Biochemist: The target is an HTH araC/xylS-type domain-containing protein from Niastella.

Target sequence: MNKDEPQPEADSANVDLIRSRLNNFMLQQQPFLKPHYKLKDLAEDLQMPLHQLSAFLNKRLGMHFTDYLNQFRIKYCEDLIKNEKPGKINMKDLVAKCGFHNRNTFTTAFKKFTGKTPSDYVRNRLYM

Starting nanobody, numbered sequentially: EVQLVESGGGLVQAGGSLRLSCVASGIDIGSRIMAWYRQPPGNERDWVATIWFRGSNYADSVKGRFTVSRDNAKNTLYLQMNSLEPEDTATYYCWDFFADIWGQGTLVTVSS

Modelled complex:
Amino acid sequence: MNKDEPQPEADSANVDLIRSRLNNFMLQQQPFLKPHYKLKDLAEDLQMPLHQLSAFLNKRLGMHFTDYLNQFRIKYCEDLIKNEKPGKINMKDLVAKCGFHNRNTFTTAFKKFTGKTPSDYVRNRLYM
Amino acid sequence: EVQLVESGGGLVQAGGSLRLSCVASGIDIGSRIMAWYRQPPGNERDWVATIWFRGSNYADSVKGRFTVSRDNAKNTLYLQMNSLEPEDTATYYCWDFFADIWGQGTLVTVSS
Repeated sequence: MNKDEPQPEADSANVDLIRSRLNNFMLQQQPFLKPHYKLKDLAEDLQMPLHQLSAFLNKRLGMHFTDYLNQFRIKYCEDLIKNEKPGKINMKDLVAKCGFHNRNTFTTAFKKFTGKTPSDYVRNRLYM
Repeated sequence: EVQLVESGGGLVQAGGSLRLSCVASGIDIGSRIMAWYRQPPGNERDWVATIWFRGSNYADSVKGRFTVSRDNAKNTLYLQMNSLEPEDTATYYCWDFFADIWGQGTLVTVSS
């Protein structure tokens, strides 16, 4: 039914399709693992006007781009922690592997989305 | 299999209050980003509120009137709706972001 390229002025019936296409792109291509990946880069990758992508995220997903991006990063980070032995977890490597530029933004995002600091999360994973 | 079941909808007079529930199975909502959406009759589905562990965000049209919350022990997401207006009339859905799963919805009708 739909083509691979952006549809002109999609009505509200296409909102769920656009949402699924966006999330599938994020999960399949994992662009969130790139440090400094910006809203402009996502708009280019999806071949969508930047303003329309920003409006979609805010009005249809209720998220600013940074929160949208970081939740994928933190989910990926949780998976890395679960698959690694606790004594082998290196925080600098974890920050970089999850697409963060620095430890502070990583820790803030991790706590926002999991309720725990990364160190506490690693220590308490037995409860997972 | 992930399932979300909304309840608590009904007919209420303008100015009234209602609390919606969304019972989840197959996921632990305490570790998920969850949201409420609503679809007014004949219109598109609109975002209402999003909740994650240490925060929530609201559409401007419901700020100060609606509160999203969860009870992890009951694996249930709530939407407390106060000061209801006729424009709040809609079918309300809960949504699990990562599973991309919706419930079947619960109808809220606000009469003047």

Structural biologist: All structures and binding changes here come from computational prediction, not measurement.

Biochemist: Would you be able to tell me whether I33V damages the interface?

Structural biologist: No, it is predicted to benefit binding. In the binder's CDR1, valine rests against the target's Gln71 just as isoleucine does, so the contacts don't explain the gain. This variant becomes the parent, the design that later changes build on.

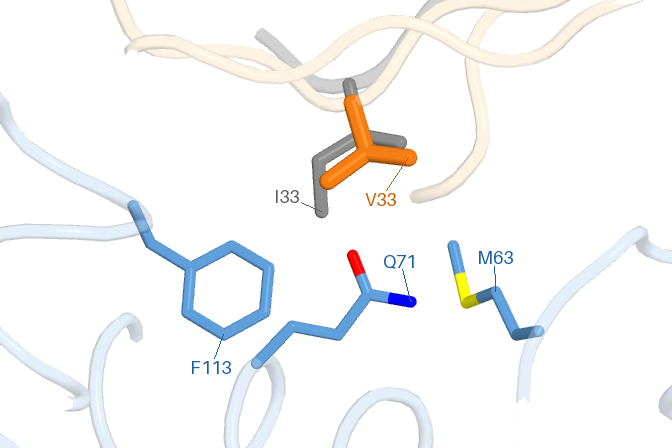
I33V beside target Met63, Gln71 and Phe113, with the old side chain gray, the new one orange and target residues blue. Throughout, dashed lines are the polar contacts of just the one model drawn; some don't hold up in repeat predictions, and the text doesn't count them.

Biochemist: Consider F97Y. Does it raise, lower or preserve binding?

Structural biologist: It lowers predicted binding sharply. Phe97, in CDR3, nestles against the target's Tyr68, Gln71 and Phe72, and its backbone hydrogen-bonds to Asn23. Tyrosine yields no reliable placement of the binder, perhaps because its hydroxyl suits this largely nonpolar spot poorly.

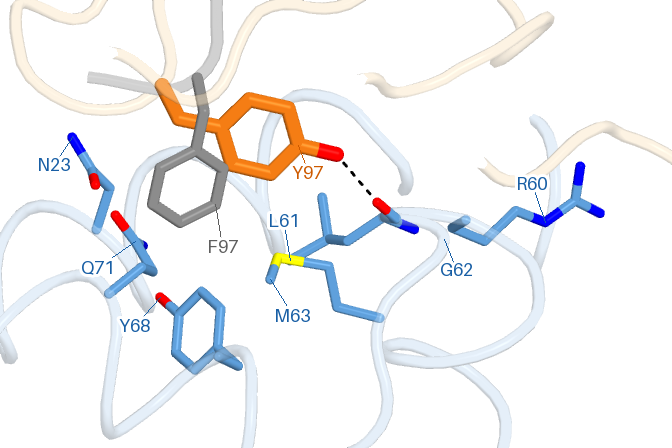
F97Y with target Asn23, Met63, Tyr68 and Gln71.

Biochemist: Briefly: T50L+D100F and binding?

Structural biologist: The pair impairs it in the model. In CDR2, Thr50 hydrogen-bonds to the backbone of target Leu61, whereas leucine just touches Met63. In CDR3, Asp100 forms a salt bridge with target Arg19, whereas phenylalanine lies against Asn23, Asn24 and Leu27. Either lost polar link could be responsible.

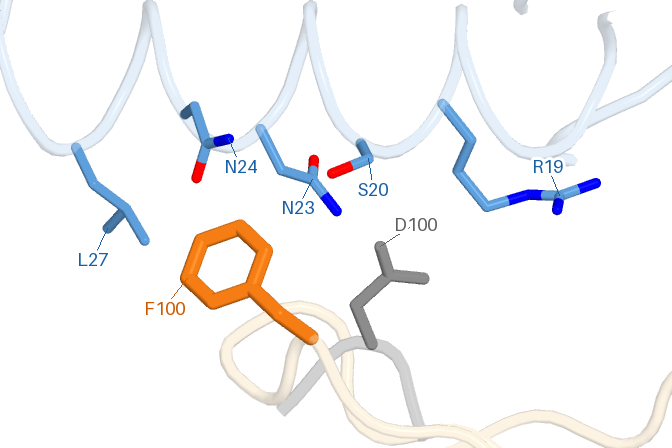
D100F with target Arg19, Asn23, Asn24 and Leu27.

Biochemist: Does F98A strengthen the binder's hold?

Structural biologist: No, predicted binding gets much weaker. The CDR3 ring covers Gln71, Phe72 and Lys75 on a target helix. Alanine's methyl presumably cannot fill that space, and no dependable complex emerges.

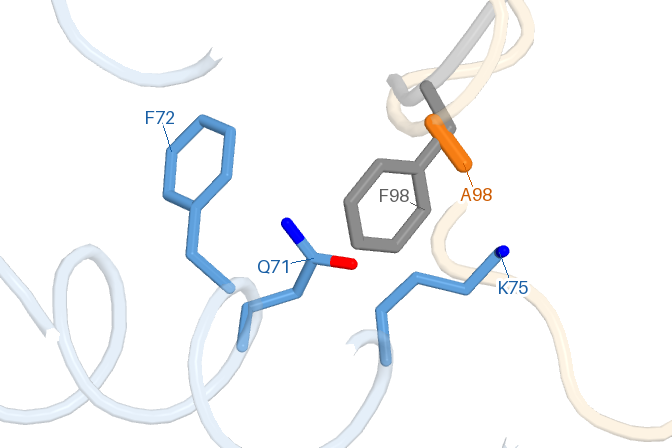
F98A with target Gln71, Phe72 and Lys75.

Biochemist: Does F98H weaken binding?

Structural biologist: No, it is predicted to strengthen it. Histidine keeps a flat ring against the same target residues and adds a hydrogen bond to Gln71, which plausibly explains the gain. Nearby, binder Phe97 trades target Phe72 for Leu61. His98 joins Val33 in the parent.

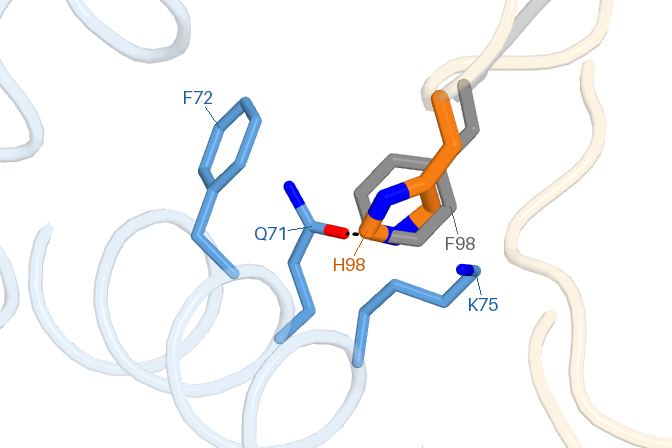
F98H with target Gln71, Phe72 and Lys75.

Biochemist: Can you tell me whether W52Y+S56T damages the interface?

Structural biologist: Yes, predicted binding suffers badly. Trp52, in CDR2, spans the target's Met63, Lys112 and Phe113, and the smaller tyrosine loses Met63. Neither serine nor threonine at binder position 56 makes a lasting contact. That casts suspicion on the tyrosine, though this pair cannot settle it.

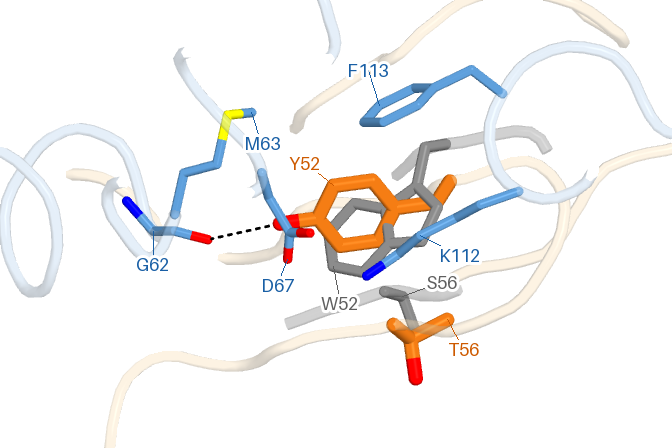
W52Y+S56T with target Met63, Lys112 and Phe113.

Biochemist: Consider T50D+N57E. Which way does binding move?

Structural biologist: Far down, by prediction, with no trustworthy pose. These CDR2 residues hydrogen-bond to the target's backbone, Thr50 at Leu61 and Asn57 at Gly62. Carboxylates cannot donate hydrogen bonds and are costly to bury, so either or both may be at fault.

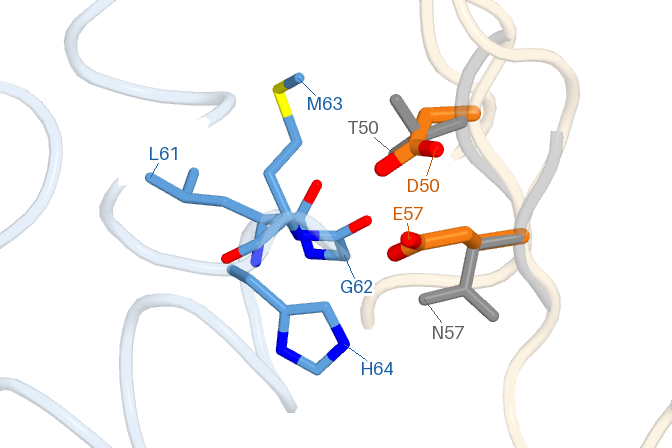
T50D+N57E laid onto the parent's pose, with target Leu61, Gly62 and Met63.

Biochemist: Briefly: W52Y alone?

Structural biologist: It greatly impairs modelled binding, so S56T isn't needed for the damage. Tyrosine keeps the target's Lys112 and Phe113 but again misses Met63, and the backbone bonds made by binder Thr50 and Asn57 vanish. In this parent, the larger ring seems to help seat CDR2.

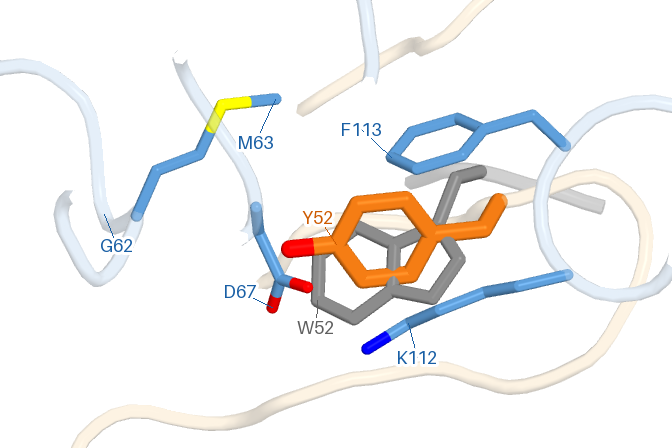
W52Y with target Gly62, Met63, Lys112 and Phe113.

Biochemist: Does F97W strengthen the hold on the target?

Structural biologist: No, the computed hold is far weaker. Phenylalanine sits among target Leu61, Met63 and Tyr68. Tryptophan instead meets Gln71, Lys75 and Phe113, gaining hydrogen bonds, but the binder shifts and its Val33 loses Gln71. The indole is probably too bulky for the original site.

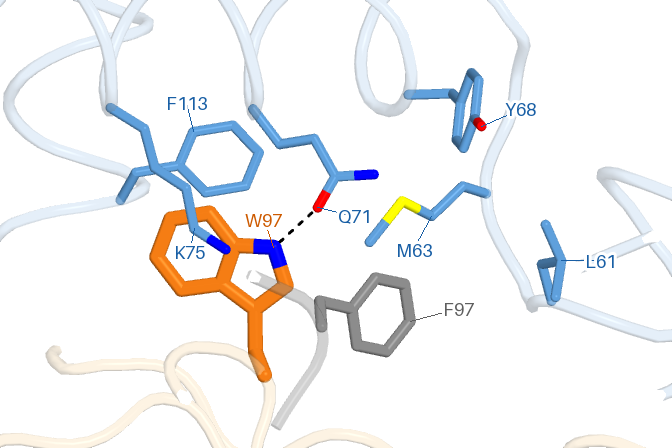
F97W with target Leu61, Met63, Tyr68, Gln71, Lys75 and Phe113.

Biochemist: Does T50L by itself weaken binding?

Structural biologist: Yes, it does in the prediction. Leucine reaches target Met63 but has no hydroxyl for the Leu61 backbone, and the binder's framework Trp47 loses Lys59 and Leu61. Nonpolar contact appears a poor substitute for that bond.

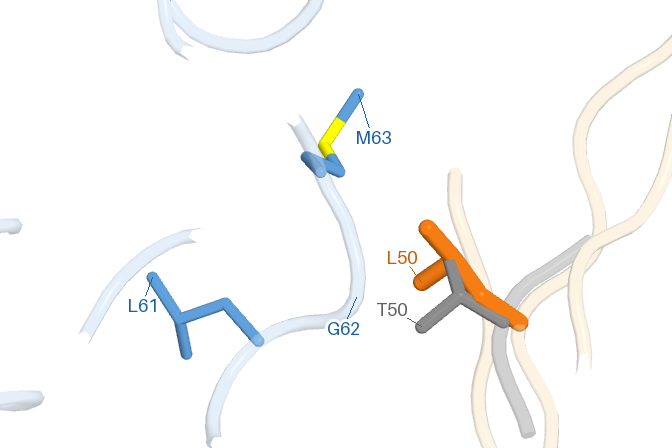
T50L with target Leu61, Gly62 and Met63.

Biochemist: Could you say whether D100Q damages the interface?

Structural biologist: Yes, binding likely suffers a great deal. Glutamine hydrogen-bonds to target Asn23, but being neutral it gives up the salt bridge to Arg19. The charge pairing seems to be worth more.

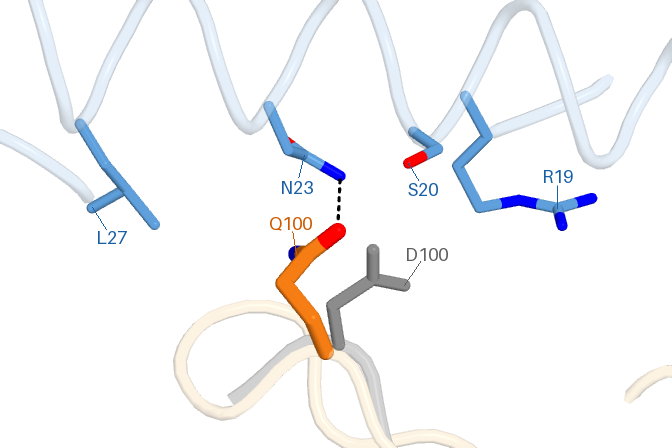
D100Q with target Arg19 and Asn23.

Biochemist: Consider T50P. Is binding raised, lowered or preserved?

Structural biologist: Greatly lowered, as modelled, and the binder finds no convincing position. Proline cannot make threonine's hydrogen bond to target Leu61, and it may also distort the binder's strand.

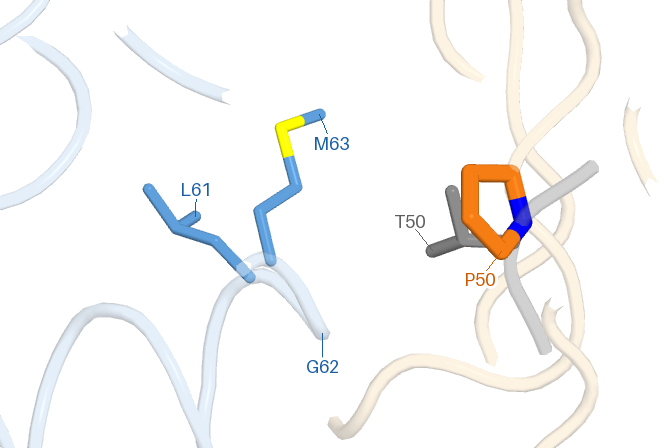
T50P with target Leu61, Gly62 and Met63.

Biochemist: Briefly: F53L+R54Y?

Structural biologist: They severely impair predicted binding. In CDR2, Phe53 lies along the target's Phe113, Thr114 and Gly115, while Arg54 only grazes Lys112. The variant has no reliable pose, so I can't divide the blame.

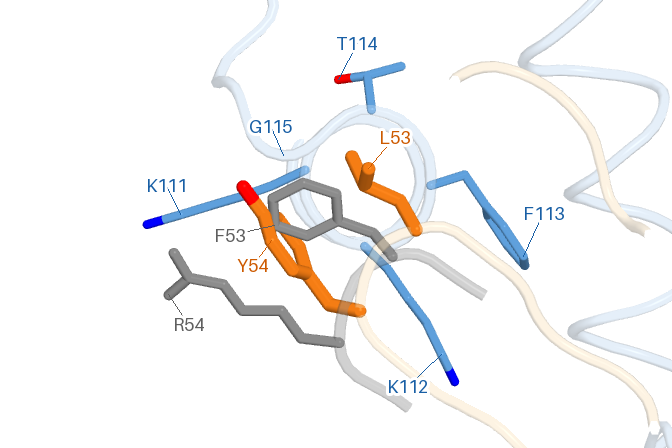
F53L+R54Y with target Lys112, Phe113, Thr114 and Gly115.

Biochemist: Does F53S+F97V strengthen binding?

Structural biologist: No, it is expected to get weaker. Ser53 stays beside target Phe113 and Thr114 and hydrogen-bonds to the Gly115 backbone. Val97 gives up Leu61 and Met63 and merely brushes Asn23, Tyr68 and Gln71, while binder His98 loses its bond to Gln71. An underfilled site at 97 is a plausible cause, but neither change is isolated.

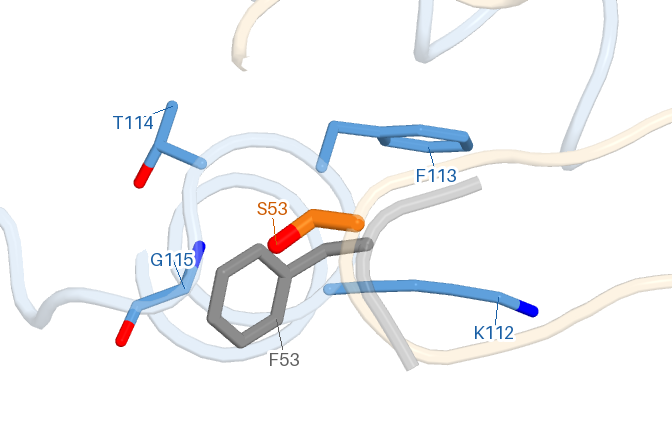
F53S with target Phe113, Thr114 and Gly115.

Biochemist: Does R32L weaken binding?

Structural biologist: No, the model has it strengthening. Arg32, in CDR1, puts a positive charge near the target's Lys75. Leucine rests against that lysine instead, probably replacing repulsion with nonpolar contact. Leu32 is carried into the parent.

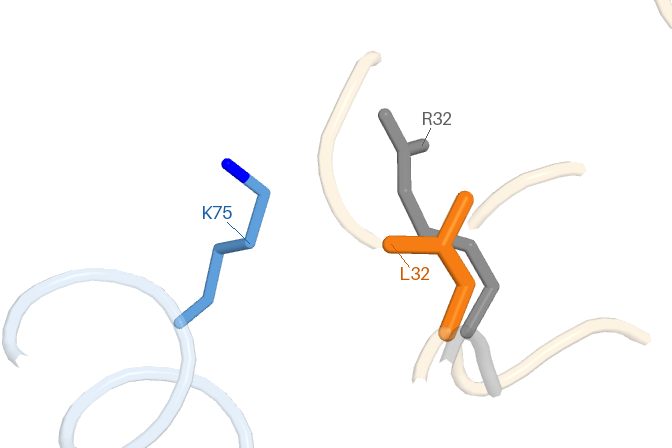
R32L with target Lys75.

Biochemist: Would you be able to tell me whether S31N damages the interface?

Structural biologist: Yes, binding likely suffers. Ser31, in CDR1, hydrogen-bonds to target Glu78 and touches Thr114. Asparagine keeps the Glu78 bond and swaps the Thr114 contact for a bond to the Phe113 backbone. Those contacts don't readily explain the decline.

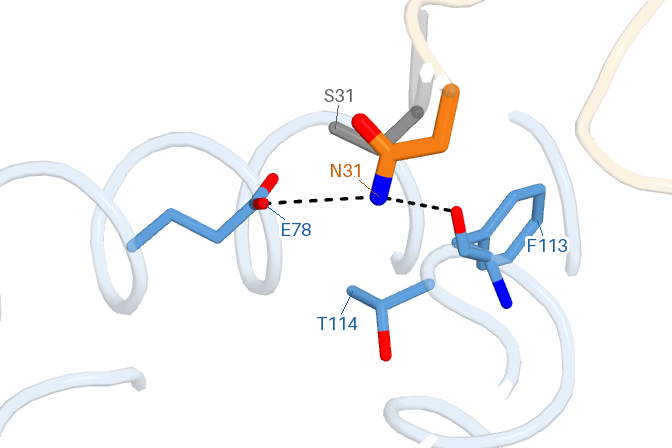
S31N with target Glu78, Phe113 and Thr114.

Biochemist: Consider F97Y in this parent. What happens to binding?

Structural biologist: The prediction falls steeply. Tyrosine keeps the target's Asn23, Leu61 and Met63 and adds a hydrogen bond to the Leu61 backbone, but it leaves Tyr68. Satisfying the hydroxyl may pull the ring away from its aromatic partner.

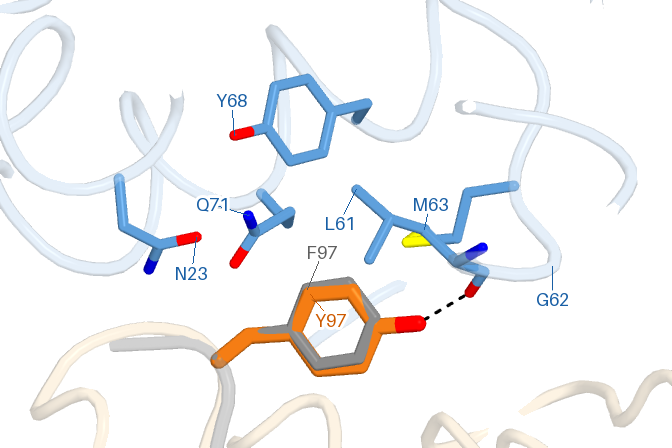
F97Y with target Asn23, Leu61, Met63 and Tyr68.

Biochemist: Briefly: W52Y+F53Q and binding?

Structural biologist: Together they improve it in the model. Tyr52 keeps tryptophan's contacts with target Lys112 and Phe113, reaches Met63 and hydrogen-bonds to Asp67. Gln53 still lies along Phe113 to Gly115 and adds a backbone-to-backbone bond with Lys112. Binder Arg54 gains a bond to the Gly115 backbone, and Leu32 reaches Ile74 and Phe113, although the binder loses its bond to Glu78 and salt bridges to Asp16 and Arg60.

W52Y alone fares badly in an earlier parent, so tyrosine may depend on Gln53, Leu32 or both. The two changes go forward together.

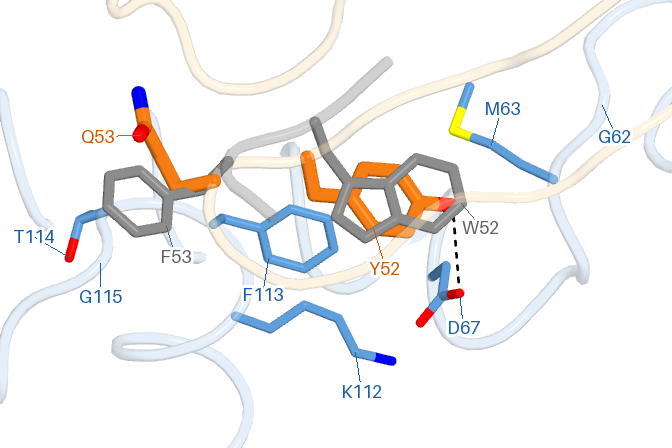
W52Y+F53Q with target Met63, Asp67, Lys112, Phe113 and Gly115.

Biochemist: Does F97Y strengthen the hold now?

Structural biologist: No, predicted binding gets weaker. Tyrosine again bonds to the target's Leu61 backbone and keeps Met63, but abandons Tyr68, Gln71 and Phe72. Binder Thr50 loses its own bond to Leu61, so the hydroxyls may be competing.

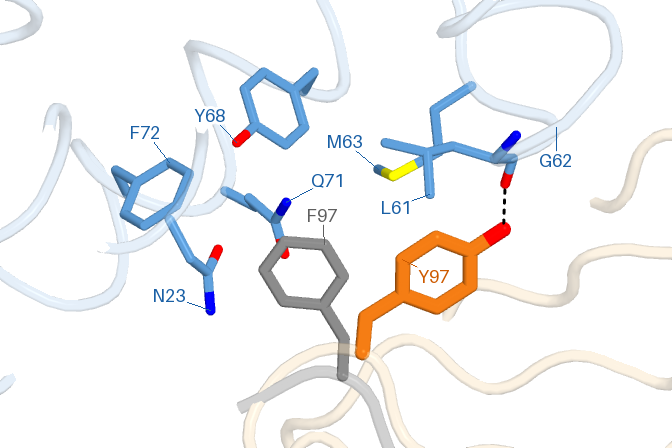
F97Y with target Leu61, Met63, Tyr68, Gln71 and Phe72.

Biochemist: Which design comes out best overall?

Structural biologist: The one carrying R32L+I33V+W52Y+F53Q+F98H. Its predicted binding is far better than the starting design's, and the interface is modelled with confidence.

Final sequence: EVQLVESGGGLVQAGGSLRLSCVASGIDIGSLVMAWYRQPPGNERDWVATIYQRGSNYADSVKGRFTVSRDNAKNTLYLQMNSLEPEDTATYYCWDFHADIWGQGTLVTVSS

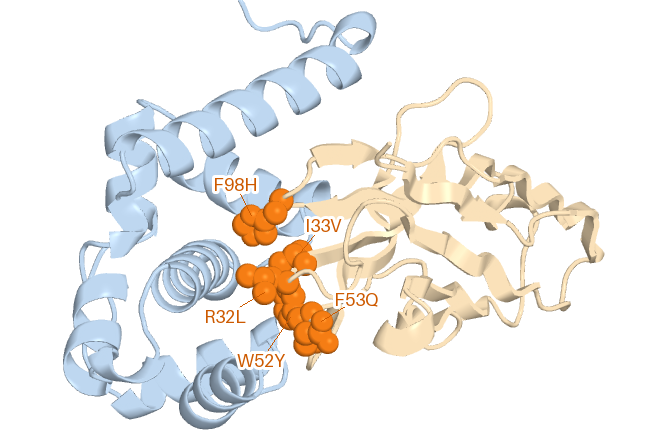
The whole final complex, with the target pale blue, the binder pale orange and side chains that differ from the start as orange spheres.

Biochemist: What does this target want from a binder?

Structural biologist: The predictions favor phenylalanine at binder position 97, against the target's Met63, Tyr68, Gln71 and Phe72, and histidine at 98, offering both a ring and a hydrogen bond to Gln71. In CDR1 they favor serine at 31, a nonpolar leucine at 32 facing target Lys75, and valine at 33.

They also favor keeping the polar anchors: binder Thr50 and Asn57 on the backbone of target Leu61 and Gly62, and Asp100 opposite Arg19. Binder Tyr52 and Gln53 do well as a pair, reaching target Asp67 and the stretch from Lys112 to Gly115, while framework Tyr37 and Trp47 sit at target Arg60.

They disfavor a positive charge at 32, replacing Thr50, neutralizing Asp100, shrinking 98 to alanine, and tyrosine or tryptophan at 97. A new hydrogen bond often fails to pay when it displaces an existing contact.